The surface this binder covers is a patchwork of strands and loops, where valine, isoleucine and methionine side chains lie among polar and charged ones. It belongs to a PilZ domain-containing protein from Halobacillus, and the binder is a helical minibinder of 91 residues.

Target sequence: MMRYRRHETLRYRFDEPVEAKYRIVKVGGRTIQSSLGNAHIIDLSPGGMKLSTDMNISLEKKVQFFVQTTLAGKEIEVTANGVWCKKVHGNYHYGLDFLEDYDQDVVTALKTFRKHYNNKTS

Starting design: GKEDKKALRAFVKKALEYEKDVKSGKPISKKKLKKYAKVLLKNMPVVVKMIAKKHGMDVEERLKNVEKMFRDGGLNAGILLLSYAEDILKQ

Predicted complex (target, then binder):
Amino acid sequence: MMRYRRHETLRYRFDEPVEAKYRIVKVGGRTIQSSLGNAHIIDLSPGGMKLSTDMNISLEKKVQFFVQTTLAGKEIEVTANGVWCKKVHGNYHYGLDFLEDYDQDVVTALKTFRKHYNNKTS
Amino acid sequence: GKEDKKALRAFVKKALEYEKDVKSGKPISKKKLKKYAKVLLKNMPVVVKMIAKKHGMDVEERLKNVEKMFRDGGLNAGILLLSYAEDILKQ
């Protein structure tokens, strides 16, 4: 019987956080468009990410993030719910759950990134 | 106190008016934008302090973050704050 690998094997924590842009696109029932801010992706999986920003926003309201990055030459743009926030050394880490299915884009980019990273370190 | 509530009400009222104008899809004159900015920026520090205290956040840190949001995103930062400010006003 074939066993599908669990999602934890697809979650990747970067040795160096990946530069990204983000904006807040929804707070509560209100749609908004802020300018893009700077952020770093700490880890990434097909279903979510941990994002480091300088923004302190309360998640007592439903907050949706738009995150844009380039990973291994592939542009990744996701929209996600903020599910938790933790202050870390003057920054704020957000756990983000993706709103849509980005599995193919994220999995492909991660596989390419890990291949290049292994080549550089071997 | 009483002055904080006055600032909160002024902010919420003006932010709601701004949001309505934005949603109308019509261009907003520079004169009208200056009027929105005057009220929103005047009252924003008090509103931010009230929000920060309610949520157990550092007031000075939160204020710096919000000032950056206004600098980067203009008056739309007021709409972002509106959801939190309305909760305080309703209590």

Every structure and outcome here comes from computer prediction of the interface, and none is measured. Each candidate is made from the working design, the best so far, and compared with it.

Q: What does L to Q at position 82 do? In the binder's fourth helix, L82 packs against target R30.

A: The candidate ranks lower, with no reliable placement on the target. Arginine has a long hydrocarbon stem, which probably suits leucine better than a polar amide.

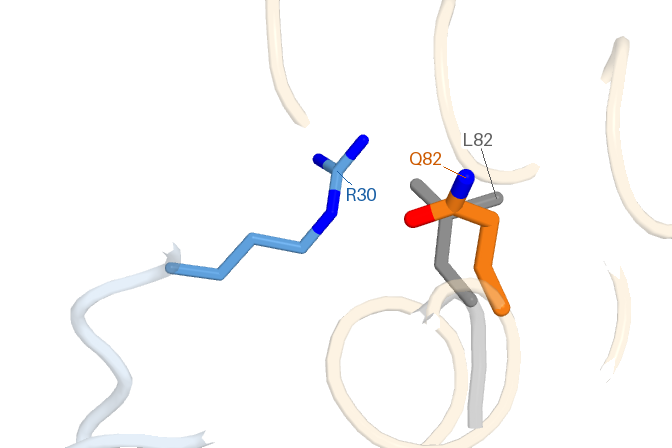
L to Q at position 82 by target R30, overlaid on the earlier pose, with the old side chain gray, the new one orange and the target blue. In every panel, a dashed line is a polar contact in that particular model; the text counts only contacts that most of the models share.

Q: How about E to Y at position 61, in helix 3? This glutamate packs and forms a salt bridge with target K87, and hydrogen-bonds to target Y92.

A: The substitution is computed to be unfavorable, and the pose becomes uncertain. Losing the negative charge beside the lysine is a likely cause.

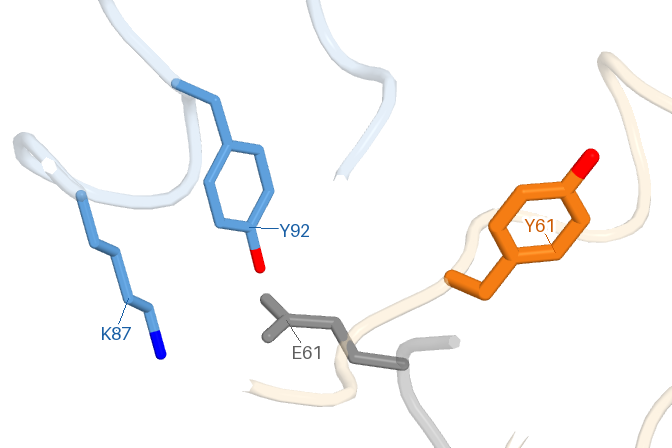
E to Y at position 61, with target K87 and Y92.

Q: Binder I79, in helix 4, rests on target I32. What happens with I to H at position 79?

A: It ranks worse and yields no dependable pose. A polar ring is presumably a poorer partner for a hydrophobic side chain.

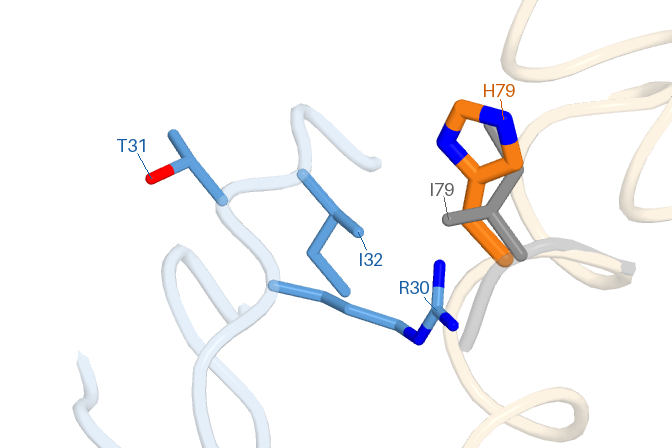
I to H at position 79, overlaid on the earlier pose, with target R30, T31 and I32.

Q: Next door, binder L80 packs against target I24, I32 and I57. What about L to D at position 80?

A: This ranks lower, and the model cannot settle on a complex. Burying a charge among three isoleucines would mean shedding water with nothing to compensate.

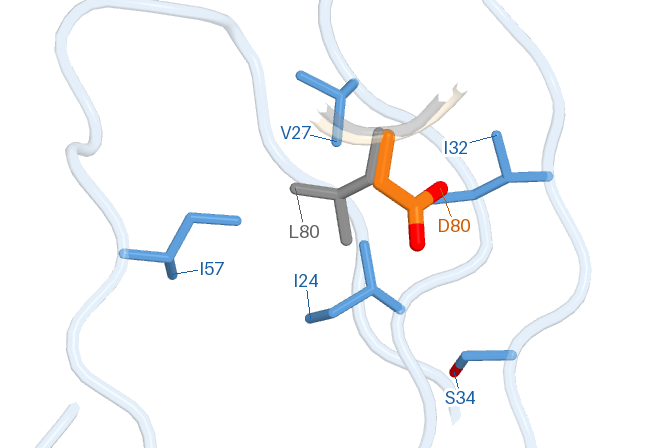
L to D at position 80, overlaid on the earlier pose, with target I24, I32 and I57.

Q: What comes of N to Q at position 65? The helix 3 asparagine lies against target N56.

A: The candidate ranks higher and becomes the working design. Q65 only grazes target D54, M55 and N56, so the contacts don't explain the gain, though a longer amide may have more ways to meet this loop.

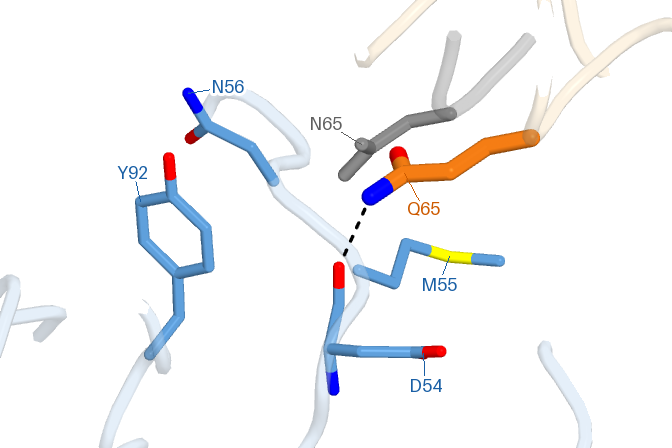
N to Q at position 65, with target D54, M55 and N56.

Q: Binder N76, in helix 4, just brushes target Q33. How does N to L at position 76 fare?

A: It is computed to be unfavorable, leaving the binder's placement in doubt. So light a contact explains little, but this spot may prefer a polar group.

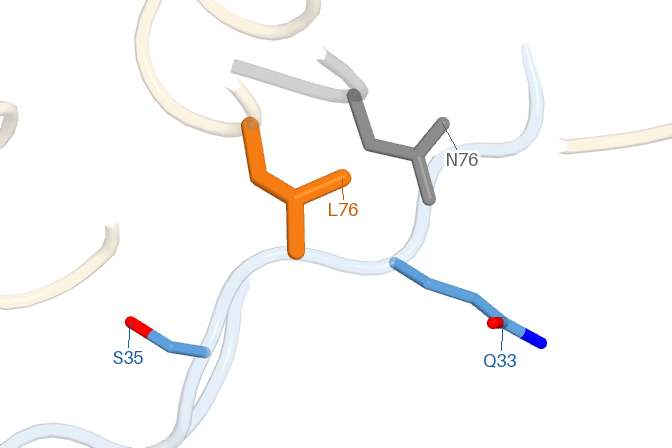
N to L at position 76, with target Q33 and S35.

Q: And Q to L at position 65, where the glutamine lightly touches target D54, M55 and N56?

A: This one ranks far worse, with no trustworthy pose. Asparagine and glutamine can both hydrogen-bond and leucine's side chain cannot, which suggests the amide matters.

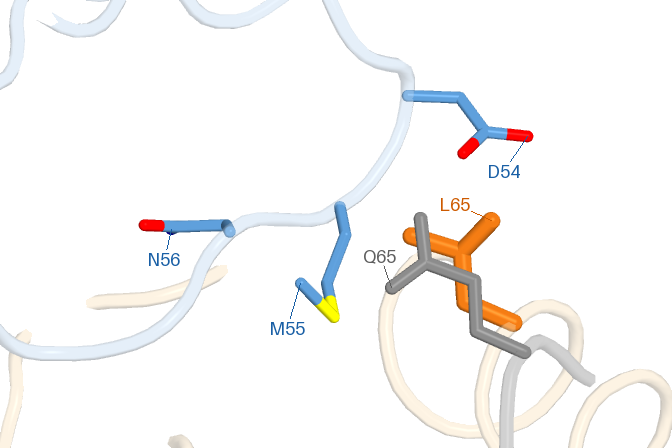
Q to L at position 65, with target D54, M55 and N56.

Q: What does L to W at position 80 do to a residue nestled among target I24, I32 and I57?

A: The candidate ranks far lower and has no well-defined pose. Tryptophan is largely hydrophobic, but its double ring may be too bulky here.

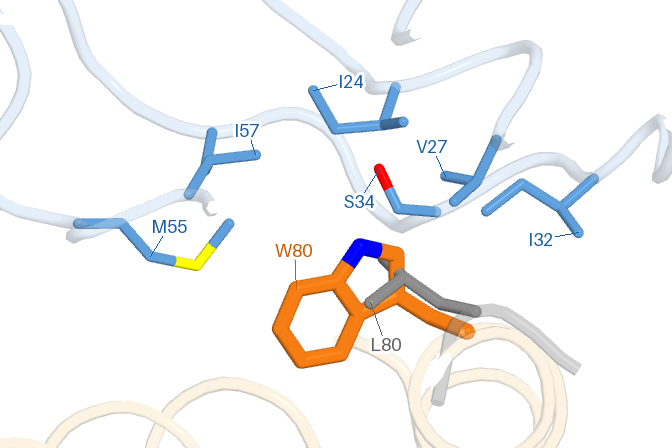
L to W at position 80, with target I24, I32 and I57.

Q: In helix 2, binder H55 hydrogen-bonds to target S58 and packs against both it and E60. What about H to I at position 55?

A: It ranks worse, and the predicted arrangement is unreliable. Isoleucine cannot make that hydrogen bond, which may be the cost.

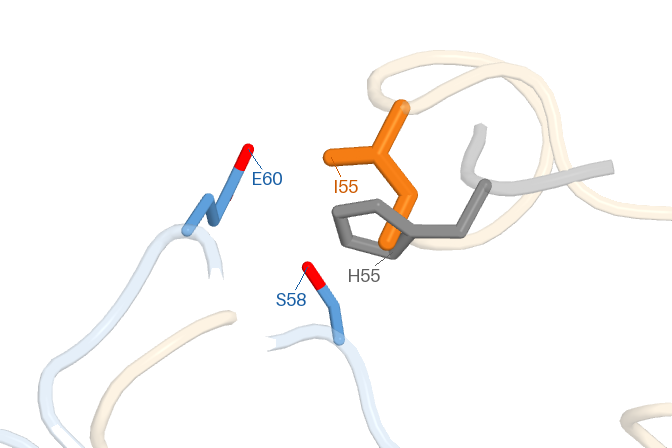
H to I at position 55, with target S58 and E60.

Q: From helix 1, binder E19 lies along target R30 and forms a salt bridge with it. What follows from E to S at position 19?

A: The substitution is computed to be strongly unfavorable, and no convincing pose emerges. Short, neutral serine probably loses both the reach and the attraction.

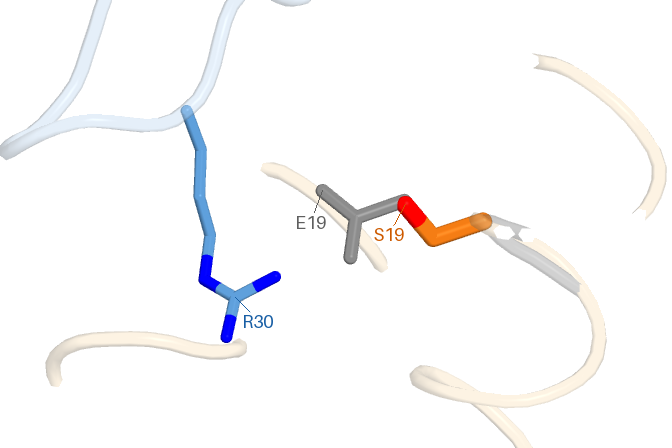
E to S at position 19, overlaid on the earlier pose, with target R30.

Q: What about D to S at position 87, where the helix 4 aspartate forms a salt bridge with target K61?

A: The candidate ranks far lower, its position on the target unresolved. This charge pair also appears to help anchor the binder.

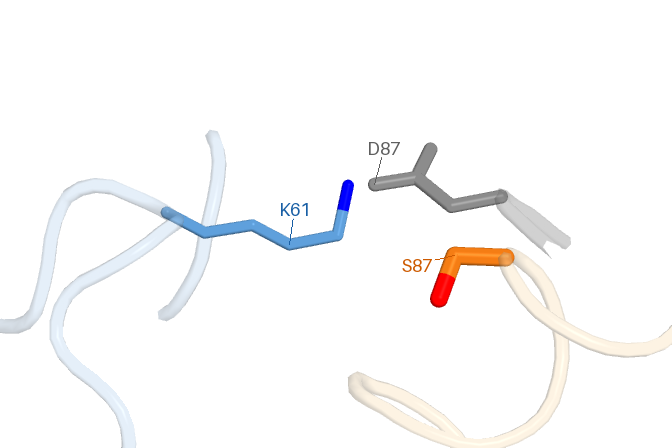
D to S at position 87, with target K61.

Q: How do V to A at position 48, H to D at position 55 and R to Y at position 62 work together? Binder V48, in helix 2, has no consistent target contact, H55 meets target S58 and E60, and R62, in helix 3, skims target N56.

A: The combination ranks better and is carried forward. D55 keeps the hydrogen bond to target S58 and the packing on S58 and E60, while A48 and Y62 contribute as little contact as their predecessors. Binder D87 gains packing on target K61, and binder Y84 loses it on target I57. No single substitution can be credited.

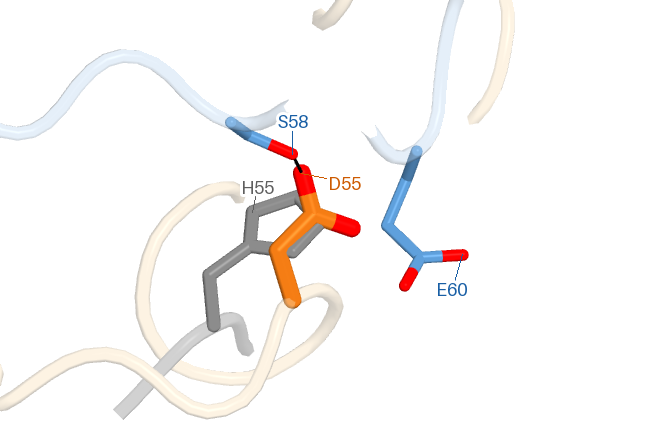
H to D at position 55, with target S58 and E60.

Q: Binder S83, in helix 4, packs against target V27 and K61 and hydrogen-bonds to target R30. What does S to V at position 83 bring?

A: It ranks far worse, without a credible pose. Valine removes the hydroxyl and adds a branch, probably in a tight space.

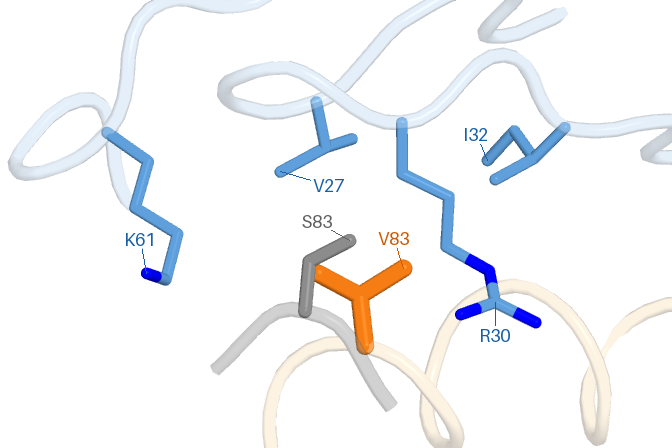
S to V at position 83, with target V27, R30 and K61.

Q: What about E to S at position 61, Y to F at position 84 and D to E at position 87? Binder E61 pairs with target K87 and Y92. Binder Y84, in helix 4, packs on target V27, S58 and K61 and hydrogen-bonds to the S58 backbone. Binder D87 packs and pairs with target K61.

A: Together they rank lower. S61 makes no lasting contact, F84 packs on target V27 and I57 without the hydrogen bond, and E87 keeps the salt bridge. Some packing appears elsewhere, but binder D55 loses its bond to target S58, and binder K68 its salt bridge to target D54. The lost polar links may be responsible, though the substitutions cannot be separated.

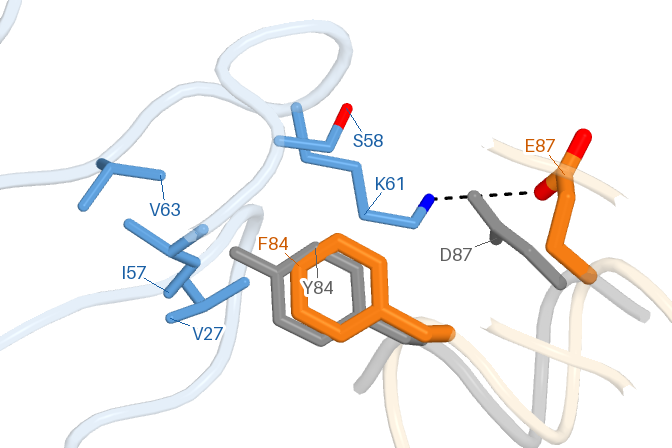
Y to F at position 84 and D to E at position 87, with target V27, I57, S58 and K61.

Q: Binder L16, in helix 1, only just reaches target R30. How does L to R at position 16 turn out?

A: It is computed to be favorable and joins the working design. R16 puts a positive charge near target R30, which hardly explains a gain. The benefit may be indirect: binder E19 now packs on target R30 and binder L80 on target I32, although binder K68 loses its salt bridge to target D54.

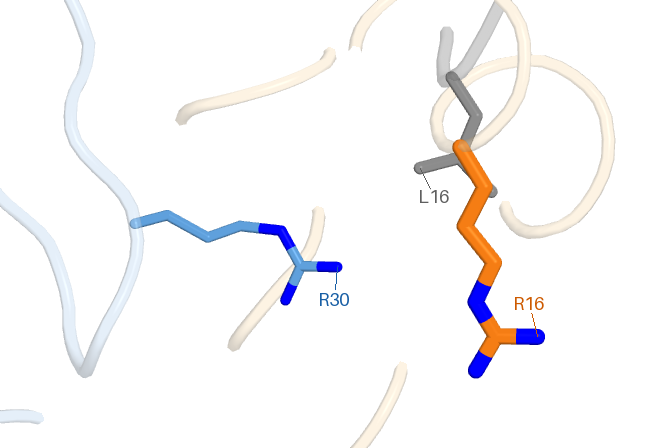
L to R at position 16, with target R30.

Q: What about R to Y at position 16, replacing the arginine close to target R30?

A: The candidate ranks lower. Tyrosine, like the original leucine, makes only glancing contact with target R30, and the contacts leave the preference for arginine unexplained.

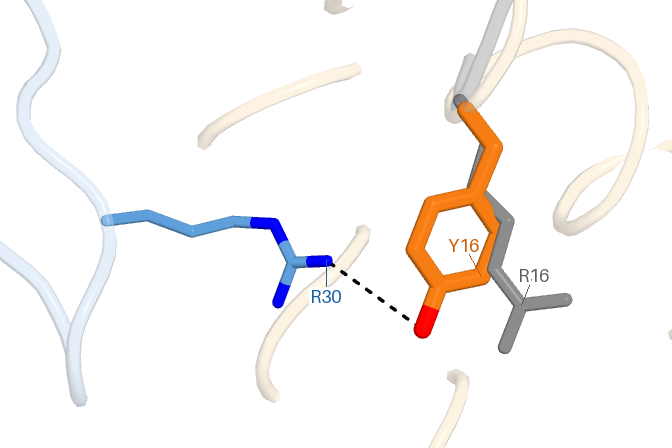
R to Y at position 16, with target R30.

Q: Binder L80 currently packs on target I24 and I32. What does L to F at position 80 do?

A: It ranks higher and is kept. F80 packs against target I24, V27 and I57. A single nonpolar ring seems to fill this hollow well, without aspartate's charge or tryptophan's bulk.

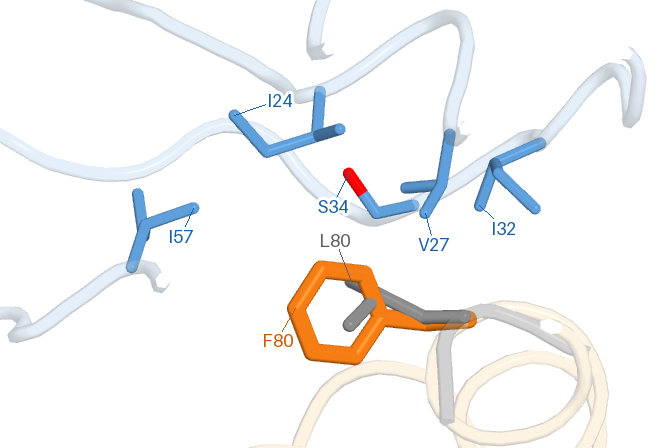
L to F at position 80, with target I24, V27 and I57.

Q: And Y to S at position 62, I to E at position 79 and Y to L at position 84? Binder Y62 grazes target N56, I79 now rests on target R30, and Y84 packs on target V27, S58 and K61 while bonding to the S58 backbone.

A: The trio ranks far worse and gives no reliable complex. Losing the ring and hydroxyl at 84 or the nonpolar packing at 79 could each contribute.

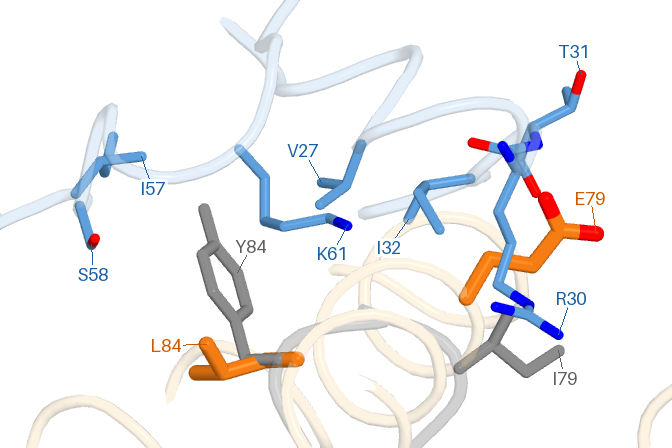
Y to L at position 84 and I to E at position 79, overlaid on the earlier pose, with target V27, R30, S58 and K61.

The best design overall carries R16, A48, D55, Y62, Q65 and F80. It ranks far better than the start, and its interface is predicted with confidence.

Final design: GKEDKKALRAFVKKAREYEKDVKSGKPISKKKLKKYAKVLLKNMPVVAKMIAKKDGMDVEEYLKQVEKMFRDGGLNAGIFLLSYAEDILKQ

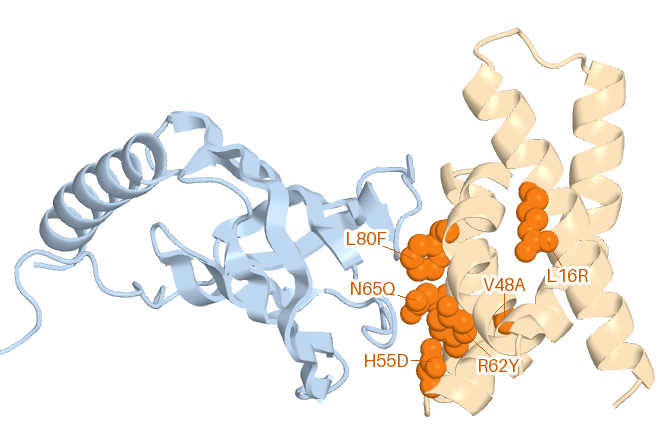
The final complex, with the target pale blue, the binder pale orange and side chains that differ from the start as orange spheres.

The predictions favor a binder whose fourth helix carries much of the interface. They prefer phenylalanine at 80 against target I24, V27 and I57, nonpolar side chains at 79 and 82 along target R30, and a small hydroxyl at 83. Tyrosine at 84 supplies packing and a backbone hydrogen bond, though it is never varied alone.

Around this core, they favor acids facing the target's positive charges: binder E19 and E86 at target R30, and binder D87 at target K61. Polar side chains suit binder positions 55, 61, 65 and 76, which finally hydrogen-bond to target S58, Y92, N56 and Q33, respectively. Arginine is preferred at 16, for unclear reasons. The changes they discourage are a negative charge or a double ring at 80, valine at 83, shortening the salt-bridging acids to serine, and swapping the polar contacts for leucine or isoleucine.